# Fitting an antibody to a GIY-YIG domain

A glutamine near the end of a helix sits between tryptophans and acidic side chains on our target, a bacterial GIY-YIG domain-containing protein. The binder is an antibody Fv. Every structure and binding effect here is computed rather than measured.

Target sequence: MTRAWVYMLTNRPDGVLYTGMCNADLRRRIWEHREGGGSSFTHKYNCKRLVWFSGFVDVTAAAEQERRMKRWKRVWKVELIEQANPDWRDLYPDISG

Starting design: VH: QVQLVQSGAEVKKPGASVKVSCKASGYTDTFDSVNWMRQAPGQGLEWMGWIFPNNGQTKYADKFQGRVTFTLDTSISTAYMELSRLRSDDTAVYYCARNTFPNNYFAYWGQGTLVTVSS VL: DVVMTQSPLSLPVTLGQPASISCRSSQSFSSSRSRNRLHWYLQKPGQSPQLLIYKVSNRASGVPDRFSGSGSGTDFTLKISRVEAEDVGVYYCMQIVRGPYTFGQGTKLEIK

Folding the sequences together gives this model.
């Protein structure tokens, strides 16, 4: 049973990246970012497009992963996104169902 | 070192389905997608699609959309490809491979599974 | 879809001589991004494919330095400086820049 999510948002393909984590419903958390209430960073840079996400059973593992990814070089984040989402599609409709 | 071991060869009649397994042994990265390819006798490689283990997302090549399903059993580190409504031109060796982060290439391939659809 | 076209499809080579395989894509890969996911695989007789070159020009672990890759845009090349007996097999270029991912038709290298 998934208990935490790590995700990345962007403003456009190959755009500004935001890495986040949540313990709650991923759909609700991304909705908050899209409405401008998620964080000052995503509001400032208009990071509303969900381009990557991963589920974790262990909340501590998710927190550790988020901390690691925030320190990654941009190229590594881009490669991770493009492995499953080479076109940088907004994945929000996929989790809204 | 990762090894991918696929299920054994299968002989099927037209109209049947086949389910090929791909079990990983050794270390695997949770971010690596599992990709499926096939190779008809004497022919080149053809990409069928992928499944991403961490969220269950799938992508199927248009040619196989509606006939192929990828699934995972993470408790036994095994991916599955099921192809339905088999035709004689589905006779091929089927391969699984992992798309390895961070360079996004297929470093580890299964040994292949021959599926023969009666001629 | 991106079509990958290899040339030649059959390549008989004398041992010790150079070999060159061309791969052309139907769509240009962006040169402003360092994400040229054009890879080369070798499938030896009776074996699964194995990675030779990734991202146009990087040799995979364990691949001898007689193998090299180059190219940009739509035109890519794999070269073998001196062909050895263990180089026999079918060479495939592959792109994973855009879905669906696609392979070239393959180039069968043989010792004549």
């Amino acid at each position: 049973m998934t208990r935490a999510w790590v995700y990345m948002l962007t403003n456009r393909p190959d755009g500004v990246l935001y890495t986040g984590m949540c313990n709650a419903d991923l759909r609700r958390r991304i909705w908050e970012h899209r409405e401008g209430g998620g964080s000052s960073f995503t509001h400032k840079y208009n990071c509303k497009r969900l381009v990557w996400f991963s589920g974790f059973v262990d909340v501590t593992a998710a927190a550790e992963q988020e901390r690691r990814m925030k320190r990654w070089k941009r190229v590594w984040k881009v490669e991770l996104i493009e492995q499953a989402n080479p076109d940088w599609r907004d994945l929000y409709p996929d989790i809204s169902g | 070192q990762v090894q991918l071991v696929q299920s054994g060869a299968e002989v099927k009649k037209p109209g049947a389905s086949v389910k090929v397994s791909c079990k990983a042994s050794g270390y695997t990265d949770t971010f690596d997608s599992v990709n499926w390819m096939r190779q008809a006798p004497g022919q080149g490689l053809e990409w069928m699609g992928w499944i991403f283990p961490n969220n269950g997302q799938t992508k199927y090549a248009d040619k196989f959309q509606g006939r192929v399903t990828f699934t995972l059993d993470t408790s036994i580190s095994t991916a599955y490809m099921e192809l339905s409504r088999l035709r004689s031109d589905d006779t091929a060796v089927y391969y699984c491979a992992r798309n390895t982060f961070p360079n996004n290439y297929f470093a580890y391939w299964g040994q292949g599974t021959l599926v023969t659809v009666s001629s | 879809d991106v079509v990958m076209t290899q040339s030649p499809l059959s390549l008989p080579v004398t041992l010790g001589q150079p070999a060159s395989i061309s791969c052309r894509s139907s769509q240009s890969f962006s040169s402003s991004r360092s994400r040229n996911r054009l890879h080369w695989y070798l499938q030896k007789p009776g074996q699964s494919p194995q990675l030779l070159i990734y991202k146009v020009s990087n040799r995979a672990s364990g691949v001898p330095d007689r193998f090299s890759g180059s190219g940009s845009g739509t035109d890519f090349t794999l070269k073998i400086s001196r062909v050895e007996a263990e180089d026999v097999g079918v060479y495939y270029c592959m792109q994973i820049v855009r879905g669906p991912y696609t392979f070239g038709q393959g180039t069968k290298l043989e010792i004549k």

Binder residues carry HC (heavy chain) or LC (light chain) and are numbered sequentially along each chain; unlabelled residues, like that glutamine, Q83, are the target's. Each candidate is made from and compared with the template, the best design so far.

## The helix around E79 and Q83

What follows from HC D to N at position 32, HC N to Q at position 104 and LC K to D at position 55?

Prediction: Computed binding is about level, and the template stays. HC Q104 still rests against Q83 and hydrogen-bonds to the backbone of E79. HC N32 loses a faint Q83 contact and LC D55 loses the salt bridge to E79, with no evident net cost.

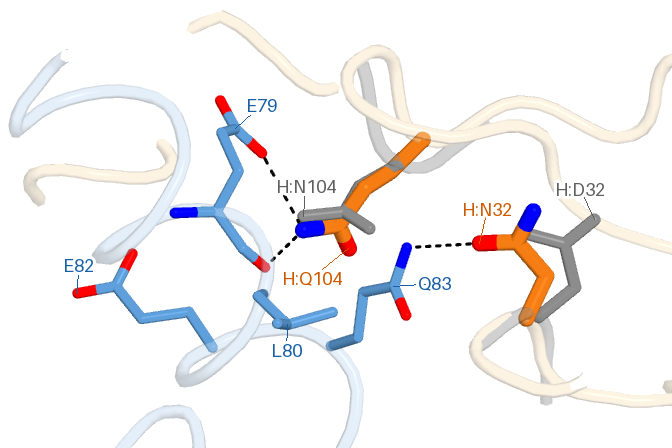
HC N to Q at position 104 and D to N at position 32 near E79 and Q83, with old side chains gray, new ones orange and target residues blue. Each close-up shows one of several predicted models, with close polar atoms joined by dashes; the text counts only contacts that most of the models share.

What about HC N to T at position 104 with HC A to E at position 107?

Prediction: The pair ranks worse, with no reliable placement. Threonine may not reproduce HC N104's hydrogen bond to E79, though HC E107, replacing a residue without lasting contacts, could also be responsible.

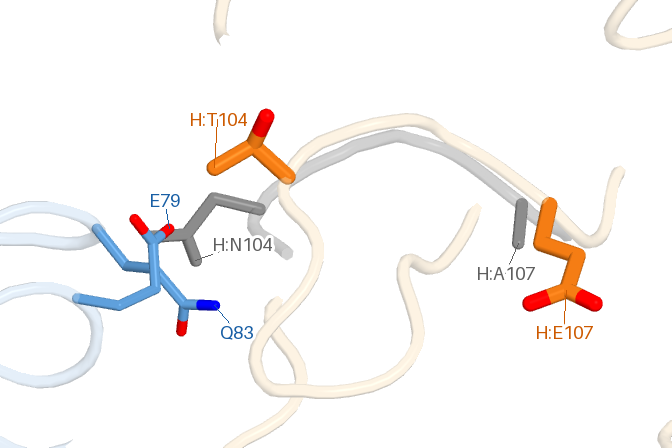
HC N to T at position 104 and A to E at position 107, with E79 and Q83.

## The acidic patch at D14 and E82

How do LC R to S at position 33 and LC V to L at position 97 fare?

Prediction: They are expected to help, and both enter the template. LC S33 gives up salt bridges to D14 and E82, while LC L97 only grazes P86, as valine did. These contacts do not explain the gain.

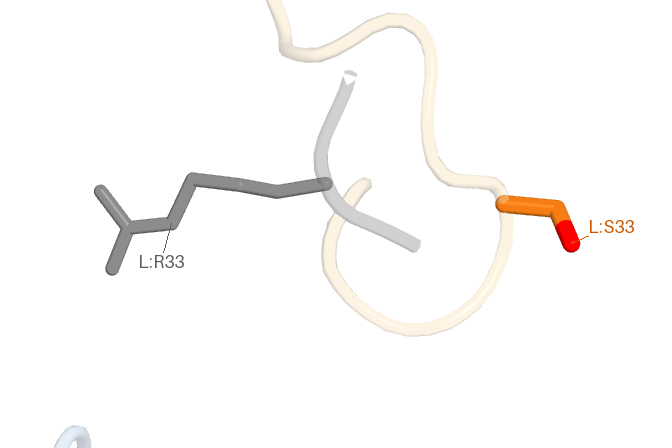
LC R to S at position 33, with the two binders overlaid.

And LC R to N at position 35?

Prediction: Computed binding drops sharply, and the pose becomes uncertain. LC R35 also paired with D14 and E82, and a short, neutral asparagine probably cannot hold that patch.

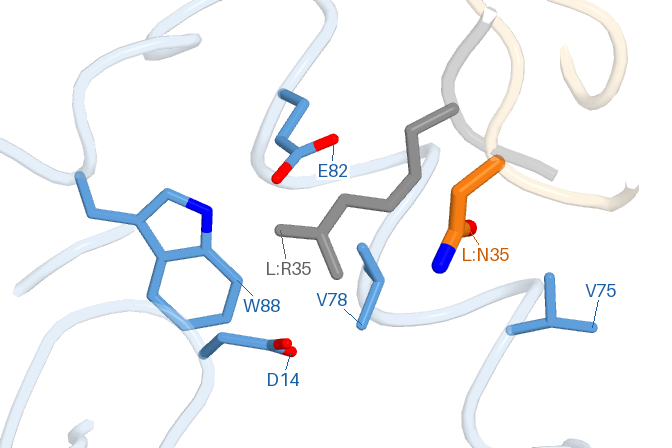
LC R to N at position 35, near D14, E82 and W88.

## The strand and the neighbouring helix

What comes of HC N to G at position 54 with HC N to S at position 103?

Prediction: The model finds this candidate less likely to bind and cannot place it securely. HC N54 hydrogen-bonded to S54 whereas HC N103 only brushed E79, making glycine the likelier cause.

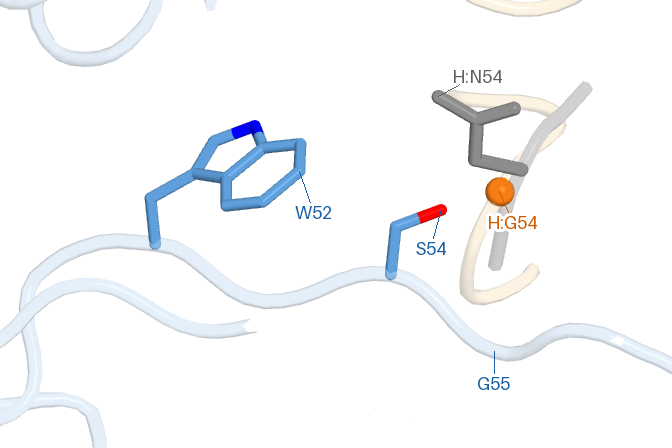
HC N to G at position 54, beside W52, S54 and G55.

What if HC N to D at position 104 joins LC L to S at position 97 and LC Y to I at position 101?

Prediction: The trio ranks far worse, without a dependable pose. HC N104 hydrogen-bonded to E79 and Q83, and aspartate may repel E79. Losing LC Y101's bond to Q83 or LC L97's slight P86 contact could contribute.

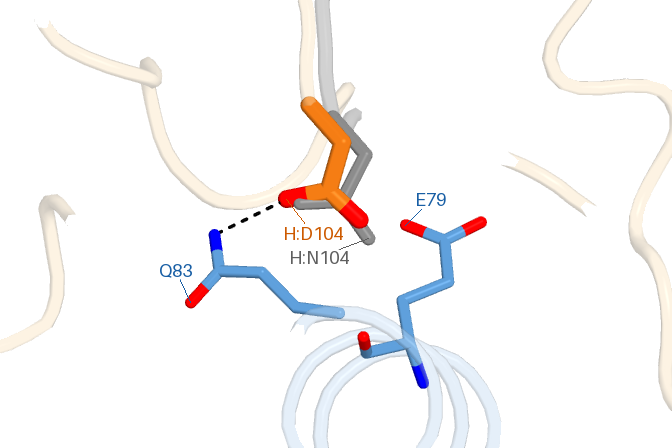
HC N to D at position 104, with E79 and Q83.

How does HC D to N at position 32 combine with HC N to T at position 103?

Prediction: It is computed to be very unfavorable, leaving the pose unresolved. The old residues only skimmed Q83 and E79, respectively, so contacts explain little; loop shape may matter.

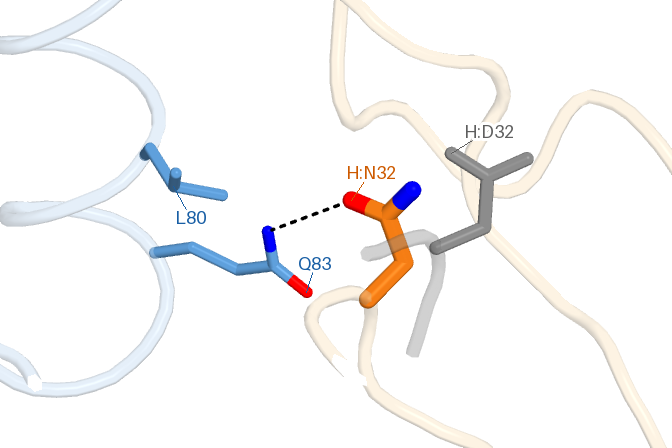
HC D to N at position 32, near L80 and Q83.

## The tryptophan patch and its borders

What do HC F to Y at position 31 and LC R to K at position 35 do?

Prediction: They are expected to hurt greatly, and no clear complex emerges. HC F31 nestled among W52, Q65, W72 and L80, where a hydroxyl may fit poorly. Lysine keeps arginine's charge but may not span D14 and E82.

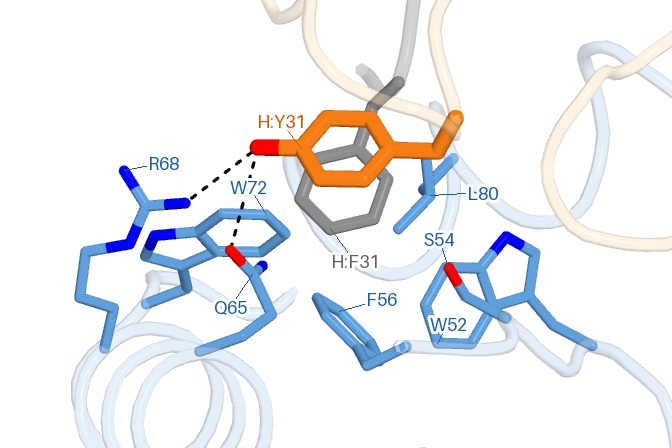
HC F to Y at position 31, among W52, Q65, W72 and L80.

What about HC N to D at position 55?

Prediction: Computed binding goes down, and the placement is doubtful. HC N55 hydrogen-bonded to the backbone of F53, plausibly as a donor, a role aspartate cannot fill.

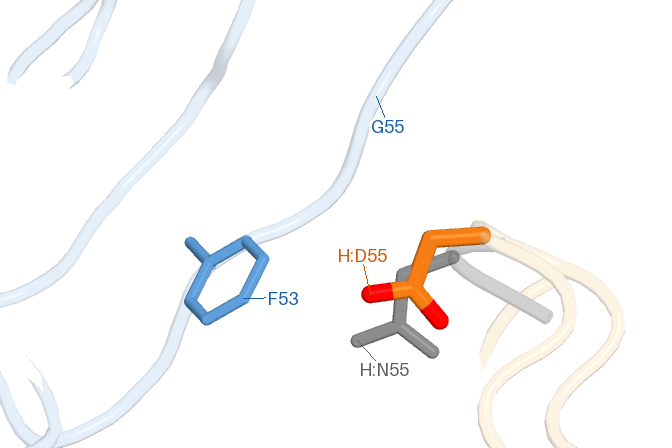
HC N to D at position 55, overlaid beside F53 and G55.

Where do HC D to H at position 32, HC F to W at position 101 and LC K to H at position 55 lead?

Prediction: The candidate ranks worse and lacks a settled pose. Tryptophan may crowd HC F101's place against W72, W76 and L80. The histidines also replace a faint Q83 contact and a salt bridge to E79, so the cause is unclear.

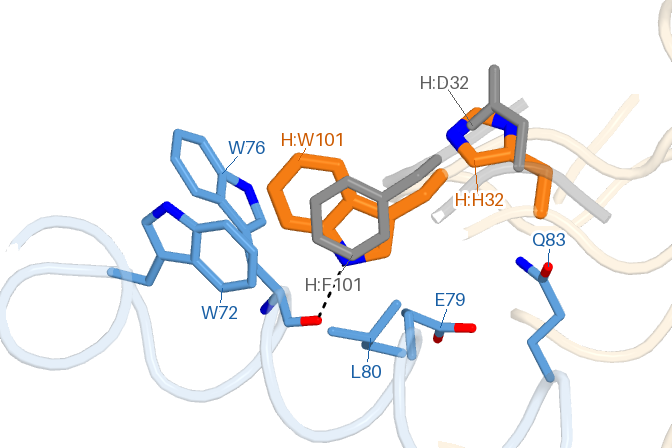
HC F to W at position 101 and D to H at position 32, with W72, W76, L80 and Q83.

## Q83 and the surrounding loops

How does LC Y to E at position 101 fare?

Prediction: It ranks about the same and is not kept. The hydrogen bond to Q83's backbone disappears, as do bonds to Q83 from HC S33 and HC N104, suggesting these are dispensable.

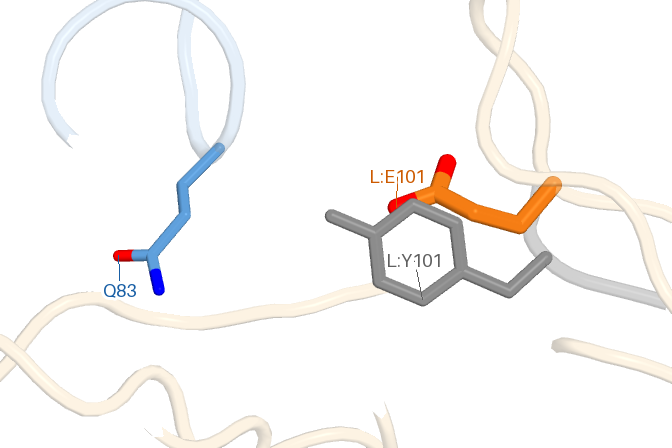
LC Y to E at position 101, with Q83.

What follows from HC S to T at position 33, HC N to D at position 55 and LC S to Y at position 32?

Prediction: Computed binding rises sharply, and all three join the template. LC Y32 lies against P13 and D14, where serine had no stable contact. HC D55, unfavorable alone earlier, trades the F53 bond for hydrogen bonds to S54 and the backbone of G55. HC T33 gives up serine's bonds to Q83, while HC W50 gains packing there. This candidate cannot apportion the credit.

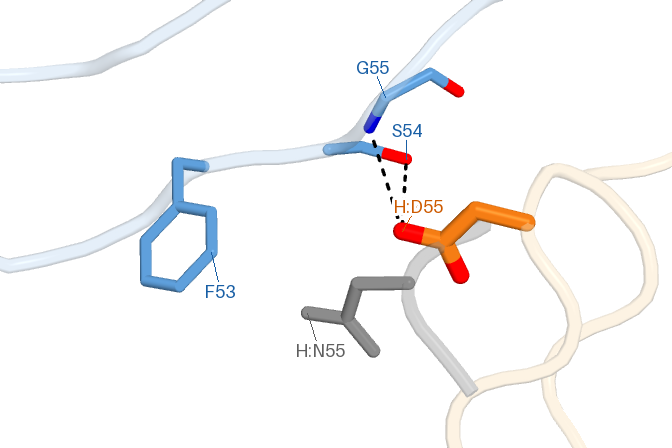
HC N to D at position 55, beside F53, S54 and G55.

What does the reversal, HC T to S at position 33, do?

Prediction: It ranks far worse. Serine regains its hydrogen bonds to Q83, but HC W50 loses its packing there and HC N54 loses contacts with G55 and F56. Threonine thus matters in this template, perhaps by positioning other residues.

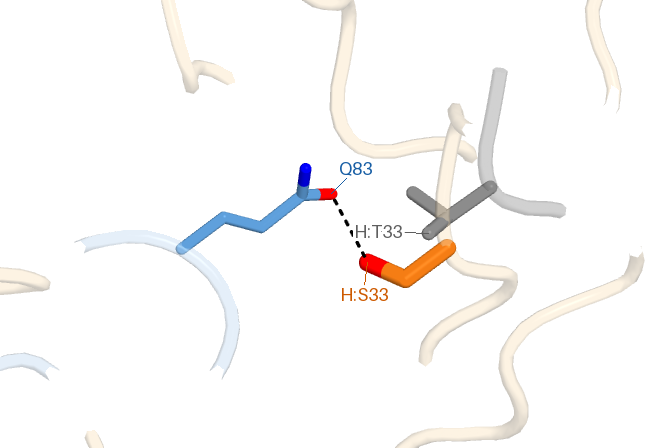
HC T to S at position 33, with Q83.

And HC F to L at position 106?

Prediction: The mutation is computed to be favorable and is carried forward. Neither side chain holds the target, so the effect is presumably indirect: HC F52 gains packing against L80, while HC N99 loses a bond to Q83.

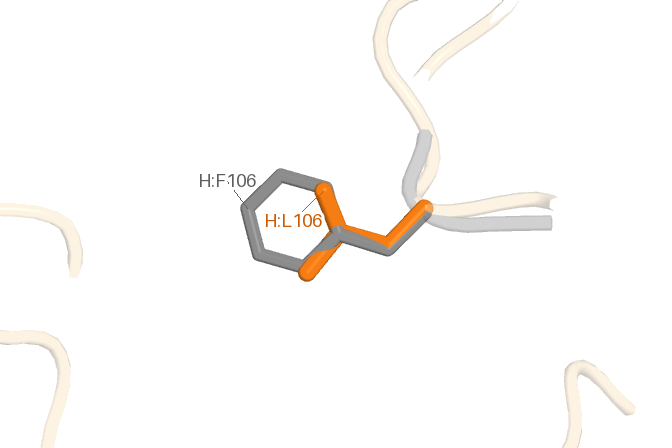
HC F to L at position 106.

## The aromatic contacts and their neighbours

What comes of HC T to I at position 30 with LC S to G at position 34?

Prediction: Binding is less likely, by the model. HC I30 just reaches F56 and Q65, and LC position 34 stays out of contact. Hydrogen bonds appear elsewhere, but lost packing by HC W50, HC F52 and LC Y32 may outweigh them.

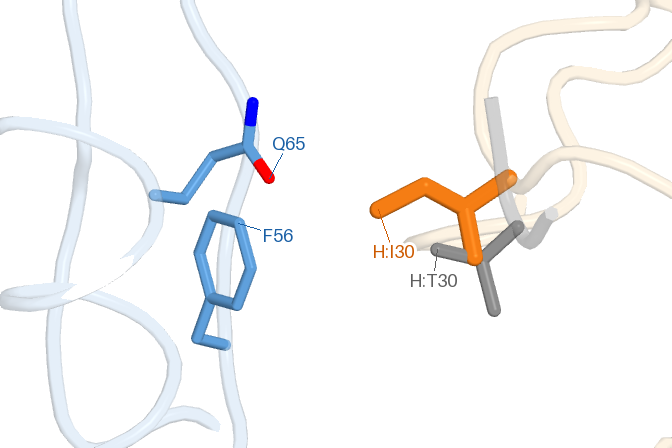
HC T to I at position 30, near F56 and Q65.

How about HC F to I at position 31, LC Y to F at position 32 and LC R to A at position 37?

Prediction: Computed binding falls steeply, with no trustworthy pose. The candidate removes HC F31's ring, LC R37's salt bridges to E79 and E82, and the hydroxyl of LC Y32, which lay against P13, D14 and W88. Any could matter.

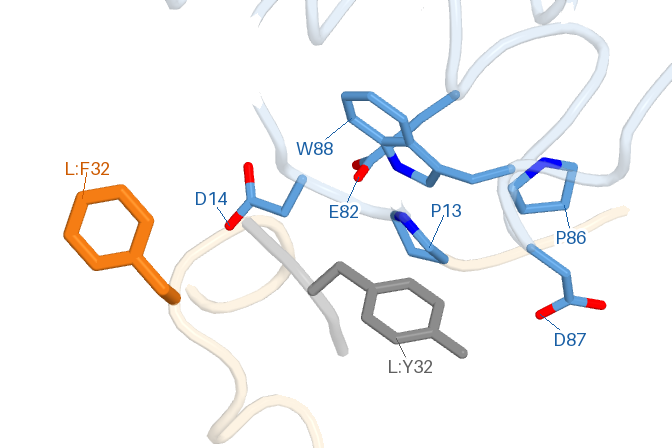
LC Y to F at position 32, overlaid near P13, D14 and W88.

What does HC T to Q at position 100 do?

Prediction: The ranking hardly moves, so the template stands. Neither residue engages the target steadily, although LC R35 regains a salt bridge to D14.

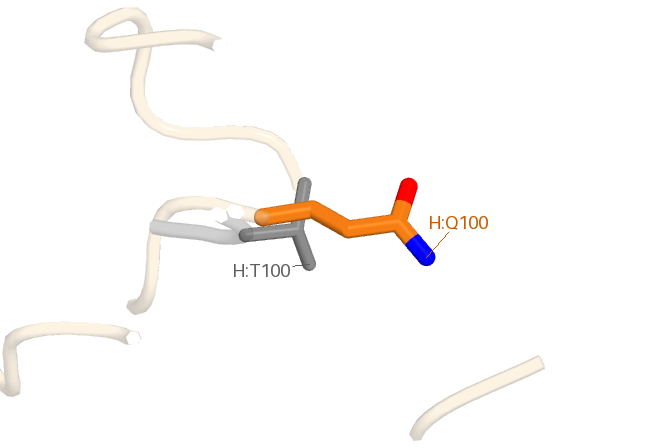
HC T to Q at position 100.

And HC F to N at position 31?

Prediction: This is expected to hurt badly, and the model cannot settle on a pose. A small polar amide probably cannot replace the ring among W52, Q65, W72 and L80.

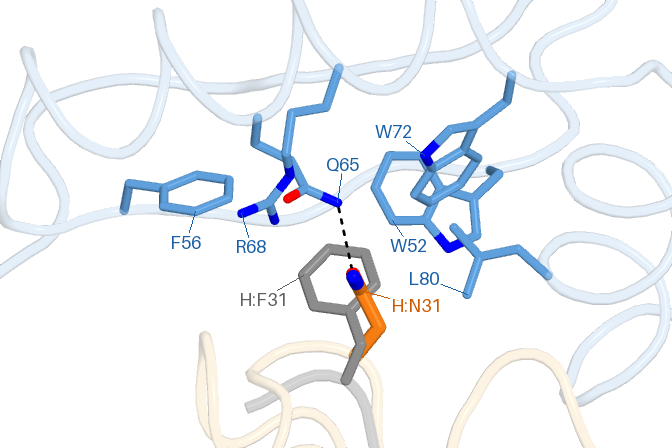
HC F to N at position 31, among W52, Q65, W72 and L80.

## The whole interface

The best design ranks far better than the start and has a confidently predicted interface. It carries HC T33, HC D55, HC L106, LC Y32, LC S33 and LC L97.

Final design: VH: QVQLVQSGAEVKKPGASVKVSCKASGYTDTFDTVNWMRQAPGQGLEWMGWIFPNDGQTKYADKFQGRVTFTLDTSISTAYMELSRLRSDDTAVYYCARNTFPNNYLAYWGQGTLVTVSS VL: DVVMTQSPLSLPVTLGQPASISCRSSQSFSSYSSRNRLHWYLQKPGQSPQLLIYKVSNRASGVPDRFSGSGSGTDFTLKISRVEAEDVGVYYCMQILRGPYTFGQGTKLEIK

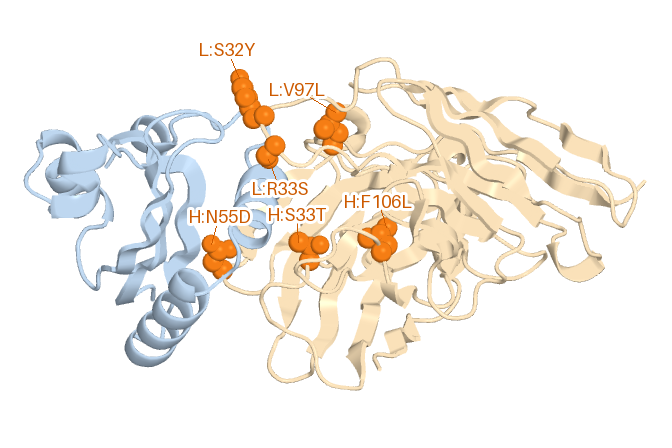
The final complex, with the target pale blue, the binder pale orange and side chains that differ from the start as orange spheres.

The predictions favor aromatic packing: phenylalanines at HC positions 31 and 101 against the tryptophans and L80, HC W50 and HC F52 along the helix, and LC Y32 by P13 and W88. Of these, only HC F31 is tested alone. Short polar side chains at HC positions 54 and 55 suit the strand, with aspartate at 55 favored only alongside HC T33 and LC Y32. HC T33 and HC L106 seem to help indirectly.

Facing the acidic residues, the favored designs keep a neutral amide at HC position 104 and arginines at LC positions 35 and 37, although LC R35 has no steady contact in the final model. The predictions argue against small polar replacements for HC F31 or LC R35, and against adding hydrogen bonds to Q83 at the expense of packing.